A binder for this bacterial endonuclease faces a mixed chemical problem: the site combines a β-strand edge offering backbone hydrogen bonds, exposed aromatic and aliphatic side chains, and several charged groups, mostly lysines. Any polar group that the binder covers loses water and needs a new partner.

Target sequence: MNKGYVYFLTNYRRTPIYIGVTNNIHSRVWKHKLGEGSLFTSKYKLTILIYAEEYDTISDAIAREKQLKNWHKQWKWNLVKQNNPTLEDWYDTLRGW

Starting minibinder, 66 residues: EPTLEFELPYALINSEAVARAILAAAREARARGEADEIVVSFSDDGGQREILYTPLDVFIEVMERD

Structure prediction before any mutation:
Amino acid sequence: MNKGYVYFLTNYRRTPIYIGVTNNIHSRVWKHKLGEGSLFTSKYKLTILIYAEEYDTISDAIAREKQLKNWHKQWKWNLVKQNNPTLEDWYDTLRGW
Amino acid sequence: EPTLEFELPYALINSEAVARAILAAAREARARGEADEIVVSFSDDGGQREILYTPLDVFIEVMERD
């Protein structure tokens, strides 16, 4: 049984929030960094992992993302900044995930 | 704040036609002052979910680039 992840990407200007759900966060974020994520993520150059959450199942991660979708936009940024105040790329920390 | 939202099947995430339609709708919403943020969601029941939250002006600028 694979774990589920909710992950947040942004671009070098830290302008958009992009939220994805996956059961393989390392490979999915790497695909984004290669410019192979999606049409939108390529255009936006969404390669900076600024926040992530791990859950016991993909269903739990989906439920979390649905909850986050209902949040005001500033609350999403506040959640990220509370955990990552400098908005640094967390990609290298994924080695221990 | 007013938000332009799209909820779409994940299968359409790489459709250029869908992206152009979203961009056209975004331009209209900006011209009419109807939104200042856009949210574009792609999901399926199999667990693929990807959502972009961005200011409307930035979305239009980014999507108009070559």

All structures and binding outcomes described here come from computation, and none has been measured. In the starting model, the binder's third strand pairs with target Ile17, Ile19 and Val21, while its second helix lies against target Phe40, Lys43 and Tyr44. Each variant is made from, and compared with, the baseline, meaning the best design so far.

## Variant 1: p.Glu5Arg

Binder Glu5, in the first strand, has no stable contact with the target. Reversing its charge is predicted to be advantageous, and the mutation is retained. Arg5 finds no lasting partner either, so direct contacts do not explain the gain.

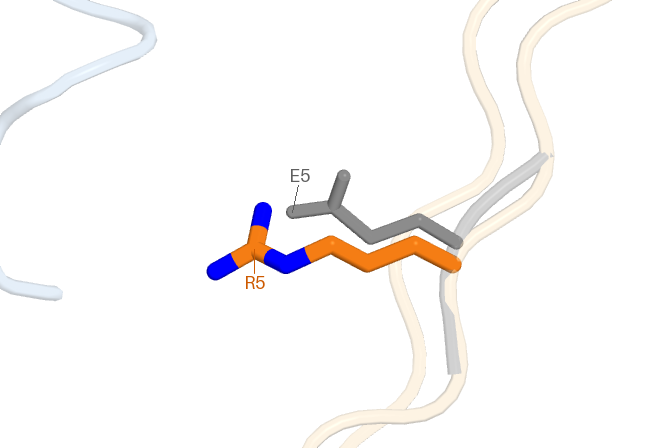
The p.Glu5Arg site, with the old side chain gray and the new one orange; target residues, blue in close-ups, are too distant to appear here. Throughout, dashed lines are the polar contacts of just the one model drawn; some don't hold up in repeat predictions, and the text doesn't count them.

## Variant 2: p.Thr54Ser

In the binder's third strand, Thr54 rests against target Pro16 and Tyr44 and hydrogen-bonds to the latter. With serine, predicted affinity is much higher, and this variant becomes the baseline.

Ser54 keeps both interactions with Tyr44 but leaves Pro16. Binder Val40 and Leu52 now reach target Phe40, and binder Ser41 hydrogen-bonds to target Lys69, while binder Val58 loses target Tyr44. Removing one methyl group may let the sheet settle closer.

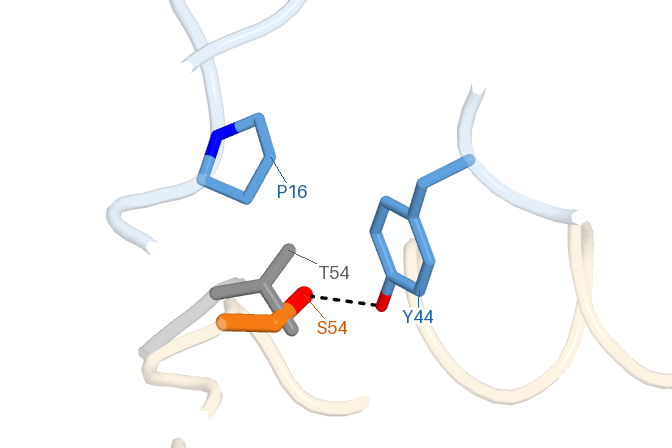
Mutation p.Thr54Ser beside target Pro16 and Tyr44.

## Variant 3: p.Arg65Glu

Arg65, in the binder's terminal loop, hydrogen-bonds through its backbone to target Lys43. Glutamate here is predicted to be severely damaging. The variant cannot be placed reliably on the target. A backbone contact does not explain such sensitivity, although the arginine side chain might help position the end of the binder.

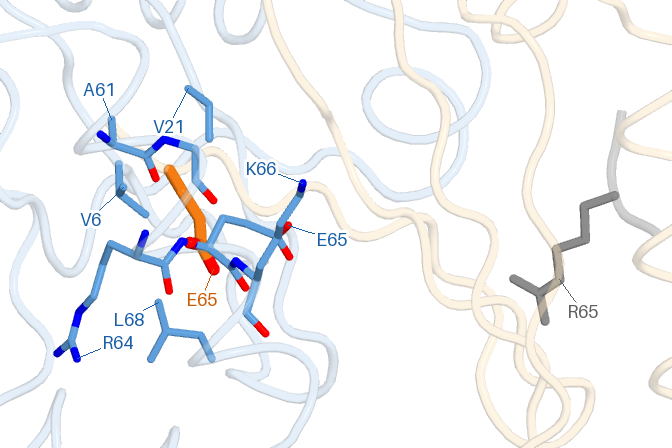
Mutation p.Arg65Glu overlaid on the earlier pose, with target residues including Val21, Ile62 and Glu65.

## Variant 4: p.Ile51Tyr

Binder Ile51, in the third strand, pairs its backbone with target Ile19 and leans on target Glu65. The tyrosine variant is predicted to bind far worse. No dependable arrangement of the complex emerges, possibly because the large ring does not fit where the strands pair.

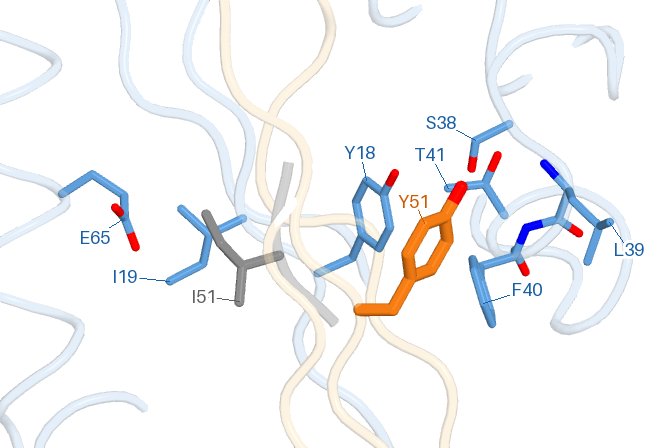
Mutation p.Ile51Tyr superimposed on the earlier pose, with target residues including Tyr18, Ile19, Phe40 and Glu65.

## Variant 5: p.Ser54Tyr

Binder Ser54 both touches and hydrogen-bonds to target Tyr44. Predicted affinity is much lower with tyrosine, and the binding geometry becomes uncertain. Together with the gain on going from threonine to serine, this suggests that space here is tight.

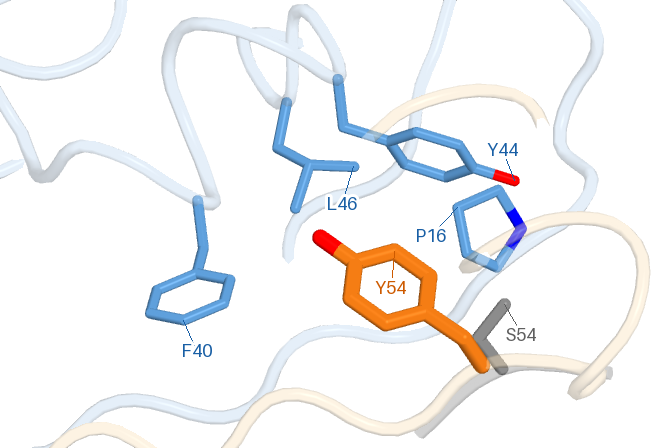
Mutation p.Ser54Tyr among target Pro16, Phe40, Tyr44 and Leu46.

## Variant 6: p.Glu37Asn

Glu37, in the binder's second strand, lies along target Lys73 and forms a salt bridge with it. The modelled interface deteriorates sharply with asparagine, leaving no trustworthy placement. The shorter, neutral amide cannot supply the ion pair, which probably contributes to the loss.

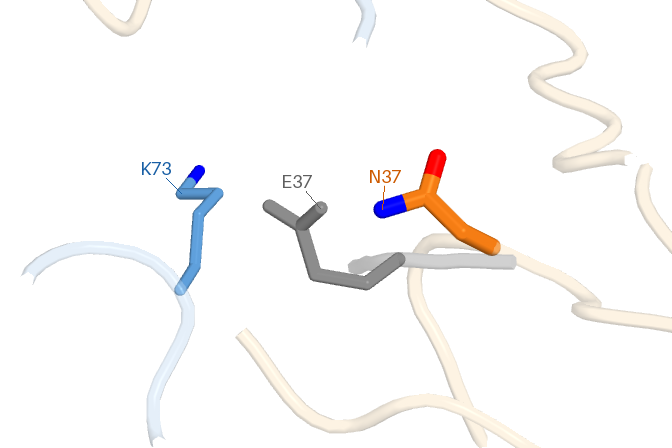
Mutation p.Glu37Asn laid onto the earlier pose beside target Lys73.

## Variant 7: p.Ala19Arg

Ala19, in the binder's first helix, sets its methyl group against target Leu39. Arginine is predicted to be highly damaging. Its contacts cannot be assigned with confidence, but a long cation plausibly suits neither this nonpolar spot nor nearby target Lys43.

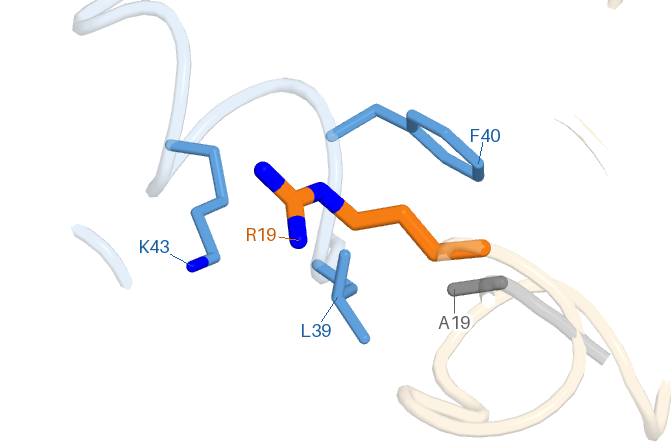
Mutation p.Ala19Arg overlaid on the earlier pose, with target Leu39, Phe40 and Lys43.

## Variant 8: p.Pro55Asp

Pro55, late in the binder's third strand, contacts target Thr15. With aspartate, the design is predicted to bind much worse. Asp55 forms a salt bridge with target Lys73, but neither it nor binder Val58 touches Thr15, and binder Ser41 loses its bond to target Lys69. The new ion pair apparently cannot replace proline's packing and backbone restraint.

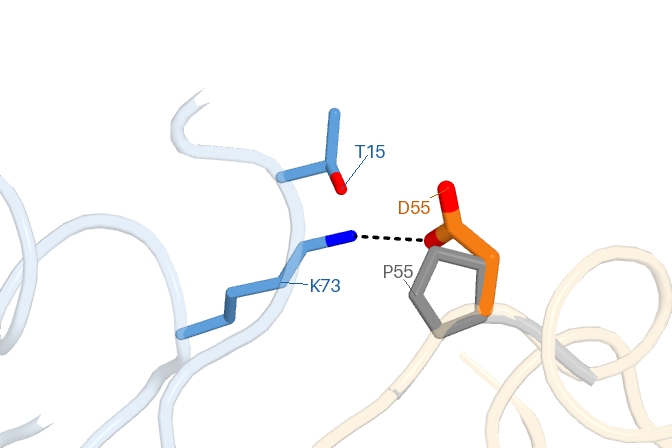
Mutation p.Pro55Asp with target Thr15 and Lys73.

## Variant 9: p.Arg65Gln

Binder Arg65, whose backbone bonds to target Lys43, is now replaced by a neutral residue. Predicted affinity is far lower, and no convincing complex results. Since glutamine and glutamate both fare badly, the likelier cause is the loss of arginine rather than added negative charge, though the contacts do not show why.

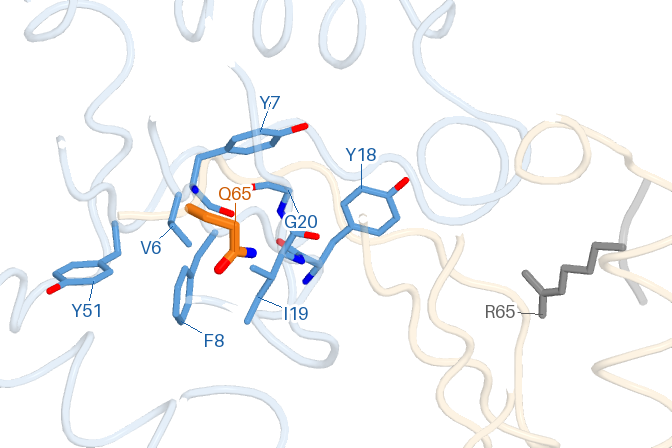
Mutation p.Arg65Gln superimposed on the earlier pose, with target residues including Tyr7, Tyr18 and Ile19.

## Variant 10: p.Glu7Ile

Glu7, in the binder's first strand, forms a salt bridge with target Lys69. Isoleucine is predicted to be very damaging, and the binder's position is left unresolved. Although isoleucine generally suits strands, it offers lysine no countercharge, which may account for the result.

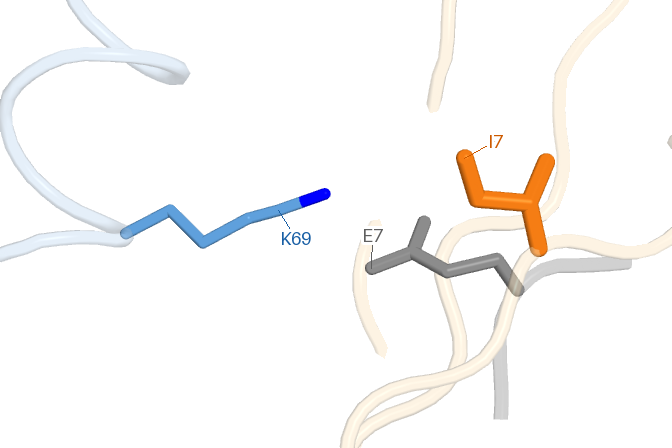
Mutation p.Glu7Ile laid onto the earlier pose near target Lys69.

## Variant 11: p.Tyr53Trp

Binder Tyr53, in the third strand, pairs its backbone with target Ile17 and nestles against target Ile17, Ile19 and Lys76. The modelled interface deteriorates greatly with tryptophan.

Trp53 keeps the Ile17 interactions but trades Ile19 and Lys76 for target Pro16 and Lys73. Binder Arg49 shifts its packing from target Val21 to Glu65, and binder Ile51 gains target Lys69, while binder Val40 and Ser41 lose target Phe40 and Lys69, respectively. The larger ring seems to unseat the surrounding sheet.

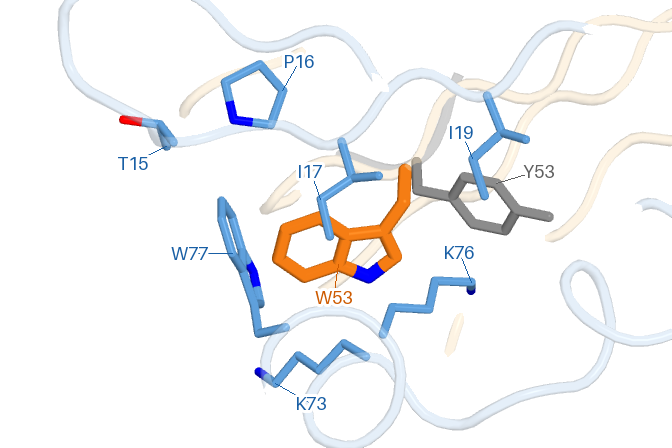
Mutation p.Tyr53Trp amid target residues including Pro16, Ile17, Ile19, Lys73 and Lys76.

## Variant 12: p.Ile51Thr

Besides pairing with target Ile19, binder Ile51 holds a hydrocarbon side chain against the charged target Glu65. Threonine is predicted to be advantageous and joins the baseline.

Thr51 preserves the backbone pairing and hydrogen-bonds to Glu65, against which binder Arg49 now also packs. Threonine probably works by keeping a strand-favoring branched shape while giving the carboxylate a polar partner.

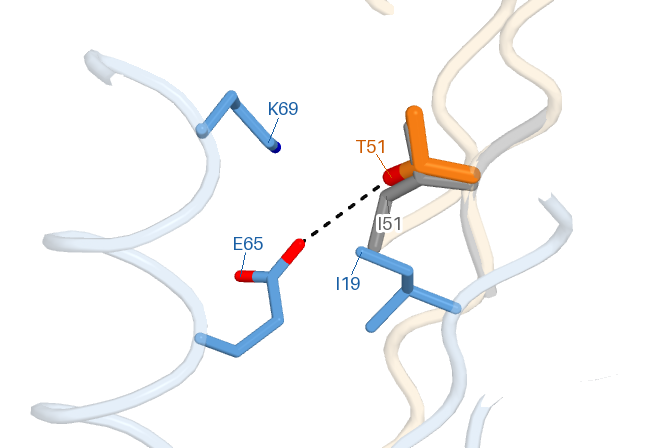
Mutation p.Ile51Thr with target Ile19, Glu65 and Lys69.

## Variant 13: p.Glu16Met

Glu16, in the binder's first helix, only grazes target Leu39. Methionine is predicted to be tolerated, with essentially no change, so the baseline keeps glutamate. Met16 does pack against Leu39, but this contact may be too peripheral to add much.

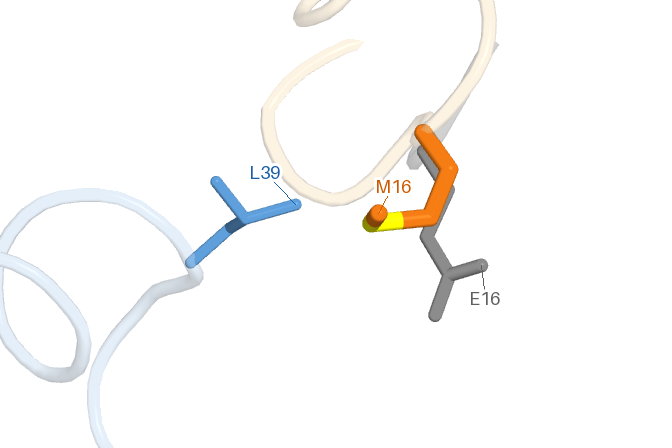
Mutation p.Glu16Met next to target Leu39.

## Variant 14: p.Val40His

Val40, in the binder's second strand, sits against target Phe40. The histidine variant is predicted to bind far worse.

His40 still touches that ring, but binder Ile13, Asn14 and Ala19 lose their hold on target Ser38 and Leu39. New contacts run from binder Thr3 to target Lys73 and from binder Arg5 to the backbone of target Lys69 and Trp71. The bulkier, more polar side chain may tilt the binder away from the Leu39 patch.

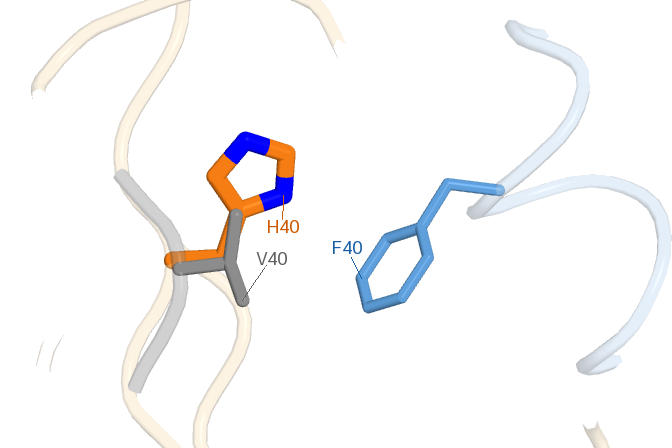
Mutation p.Val40His beside target Phe40.

## Variant 15: p.Tyr53Ser

This mutation removes the ring of binder Tyr53, which contacts target Ile17, Ile19 and Lys76. Predicted affinity is lower.

Ser53 retains the strand pairing and hydrogen-bonds to Lys76, but the packing disappears, as do the target contacts of binder Val40 and Ser41. Binder Arg5 gains bonds to target Lys69 and Asn70, and binder Thr51 reaches Lys69. These apparently do not make up for uncovering the two isoleucines.

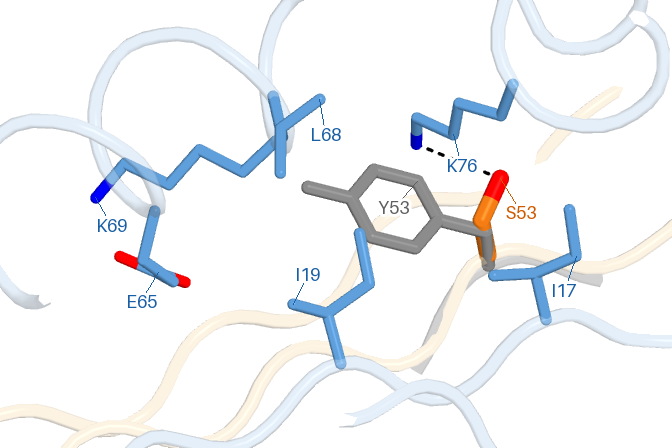
Mutation p.Tyr53Ser with target residues including Ile17, Ile19 and Lys76.

## Variant 16: p.Met63Gln

Met63, in the binder's second helix, lies across target Phe40 and Lys43. The modelled interface deteriorates with glutamine. Gln63 keeps Phe40 but meets Lys43 through a backbone hydrogen bond instead of packing. Binder Arg65 loses its bond to that lysine, and binder Ser54 stops packing against target Tyr44. An amide is probably a poorer match than methionine for this nonpolar surface.

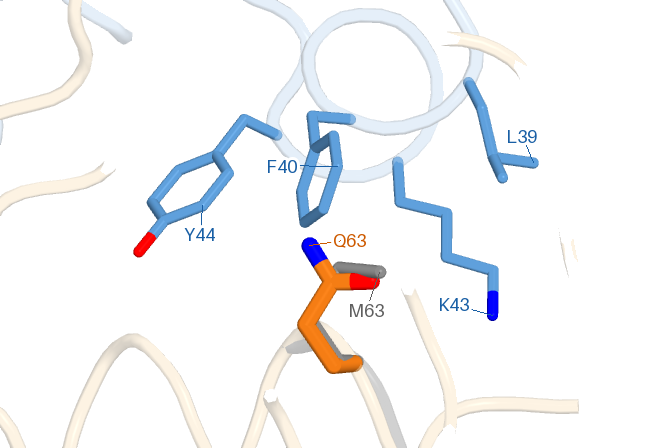
Mutation p.Met63Gln among target Leu39, Phe40, Lys43 and Tyr44.

## Variant 17: p.Ala19Gln

Binder Ala19, which touches target Leu39, receives a longer, neutral side chain. The change is predicted to be damaging. Gln19 contacts target Lys43 instead, and binder Arg65 loses its bond there, although binder Asn14 and Met63 gain packing with target Leu39 and Tyr44, respectively. As with arginine, a long polar residue seems ill suited to this position.

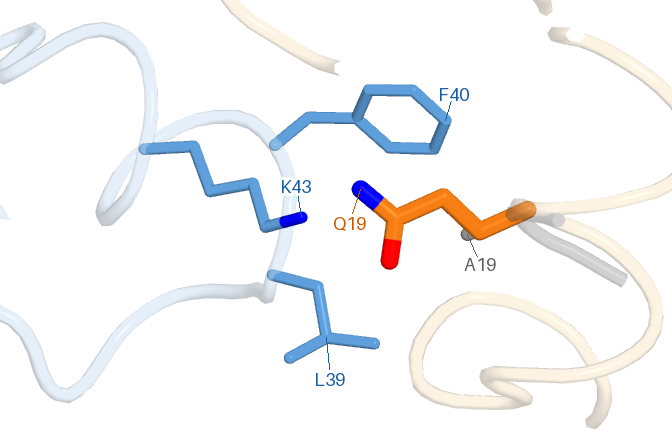
Mutation p.Ala19Gln near target Leu39, Phe40 and Lys43.

## Variant 18: p.Val62Gln

Val62, in the binder's second helix, touches target Lys43 and Tyr44. With glutamine, the design is predicted to bind worse. Gln62 retains only Tyr44, suggesting that compact, nonpolar valine fits better between the ring and the lysine's hydrocarbon stem.

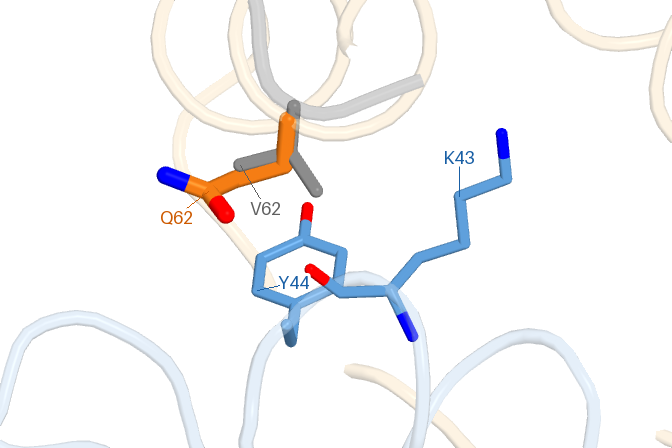
Mutation p.Val62Gln beside target Lys43 and Tyr44.

## The resulting design and the target's preferences

The best design is p.Glu5Arg/p.Ile51Thr/p.Thr54Ser. It is predicted to bind far better than the start, and its interface is modelled with confidence.

Final sequence: EPTLRFELPYALINSEAVARAILAAAREARARGEADEIVVSFSDDGGQRETLYSPLDVFIEVMERD

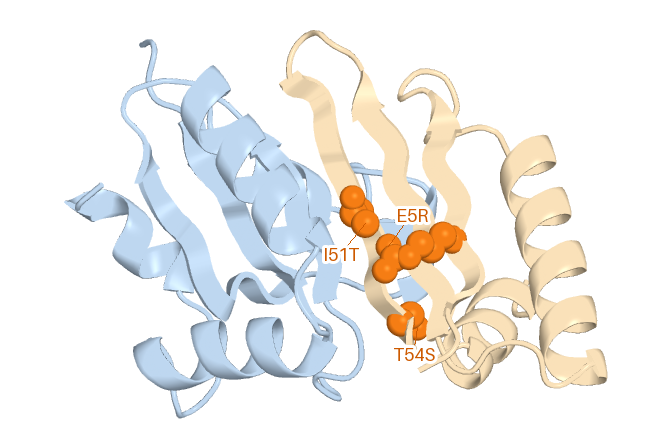
The final complex, with the target pale blue, the binder pale orange and side chains that differ from the start as orange spheres.

The predictions favor a binder strand whose positions 49, 51 and 53 pair with the backbone of target Val21, Ile19 and Ile17. Along it, they favor threonine at 51 to hydrogen-bond with target Glu65, tyrosine at 53 to cover the isoleucines, a small serine at 54 beside target Tyr44, and proline at 55 against target Thr15. Binder Arg49 and Glu50 form salt bridges with target Glu65 and Arg28, though no variant tests them.

Over target Leu39, Phe40, Lys43 and Tyr44, the models prefer nonpolar side chains: compact ones at binder positions 19, 40 and 62, and methionine at 63. The untested binder Phe42, Leu52 and Phe59 complete this patch. The models also favor acidic residues at binder positions 7 and 37, facing target Lys69 and Lys73, and arginine at binder positions 5 and 65, for reasons the contacts leave open.

The predictions disfavor larger rings along the paired strand, longer polar residues on the nonpolar patch, and removal of the lysines' acidic partners. An added hydrogen bond or salt bridge is not expected to help when it displaces existing packing.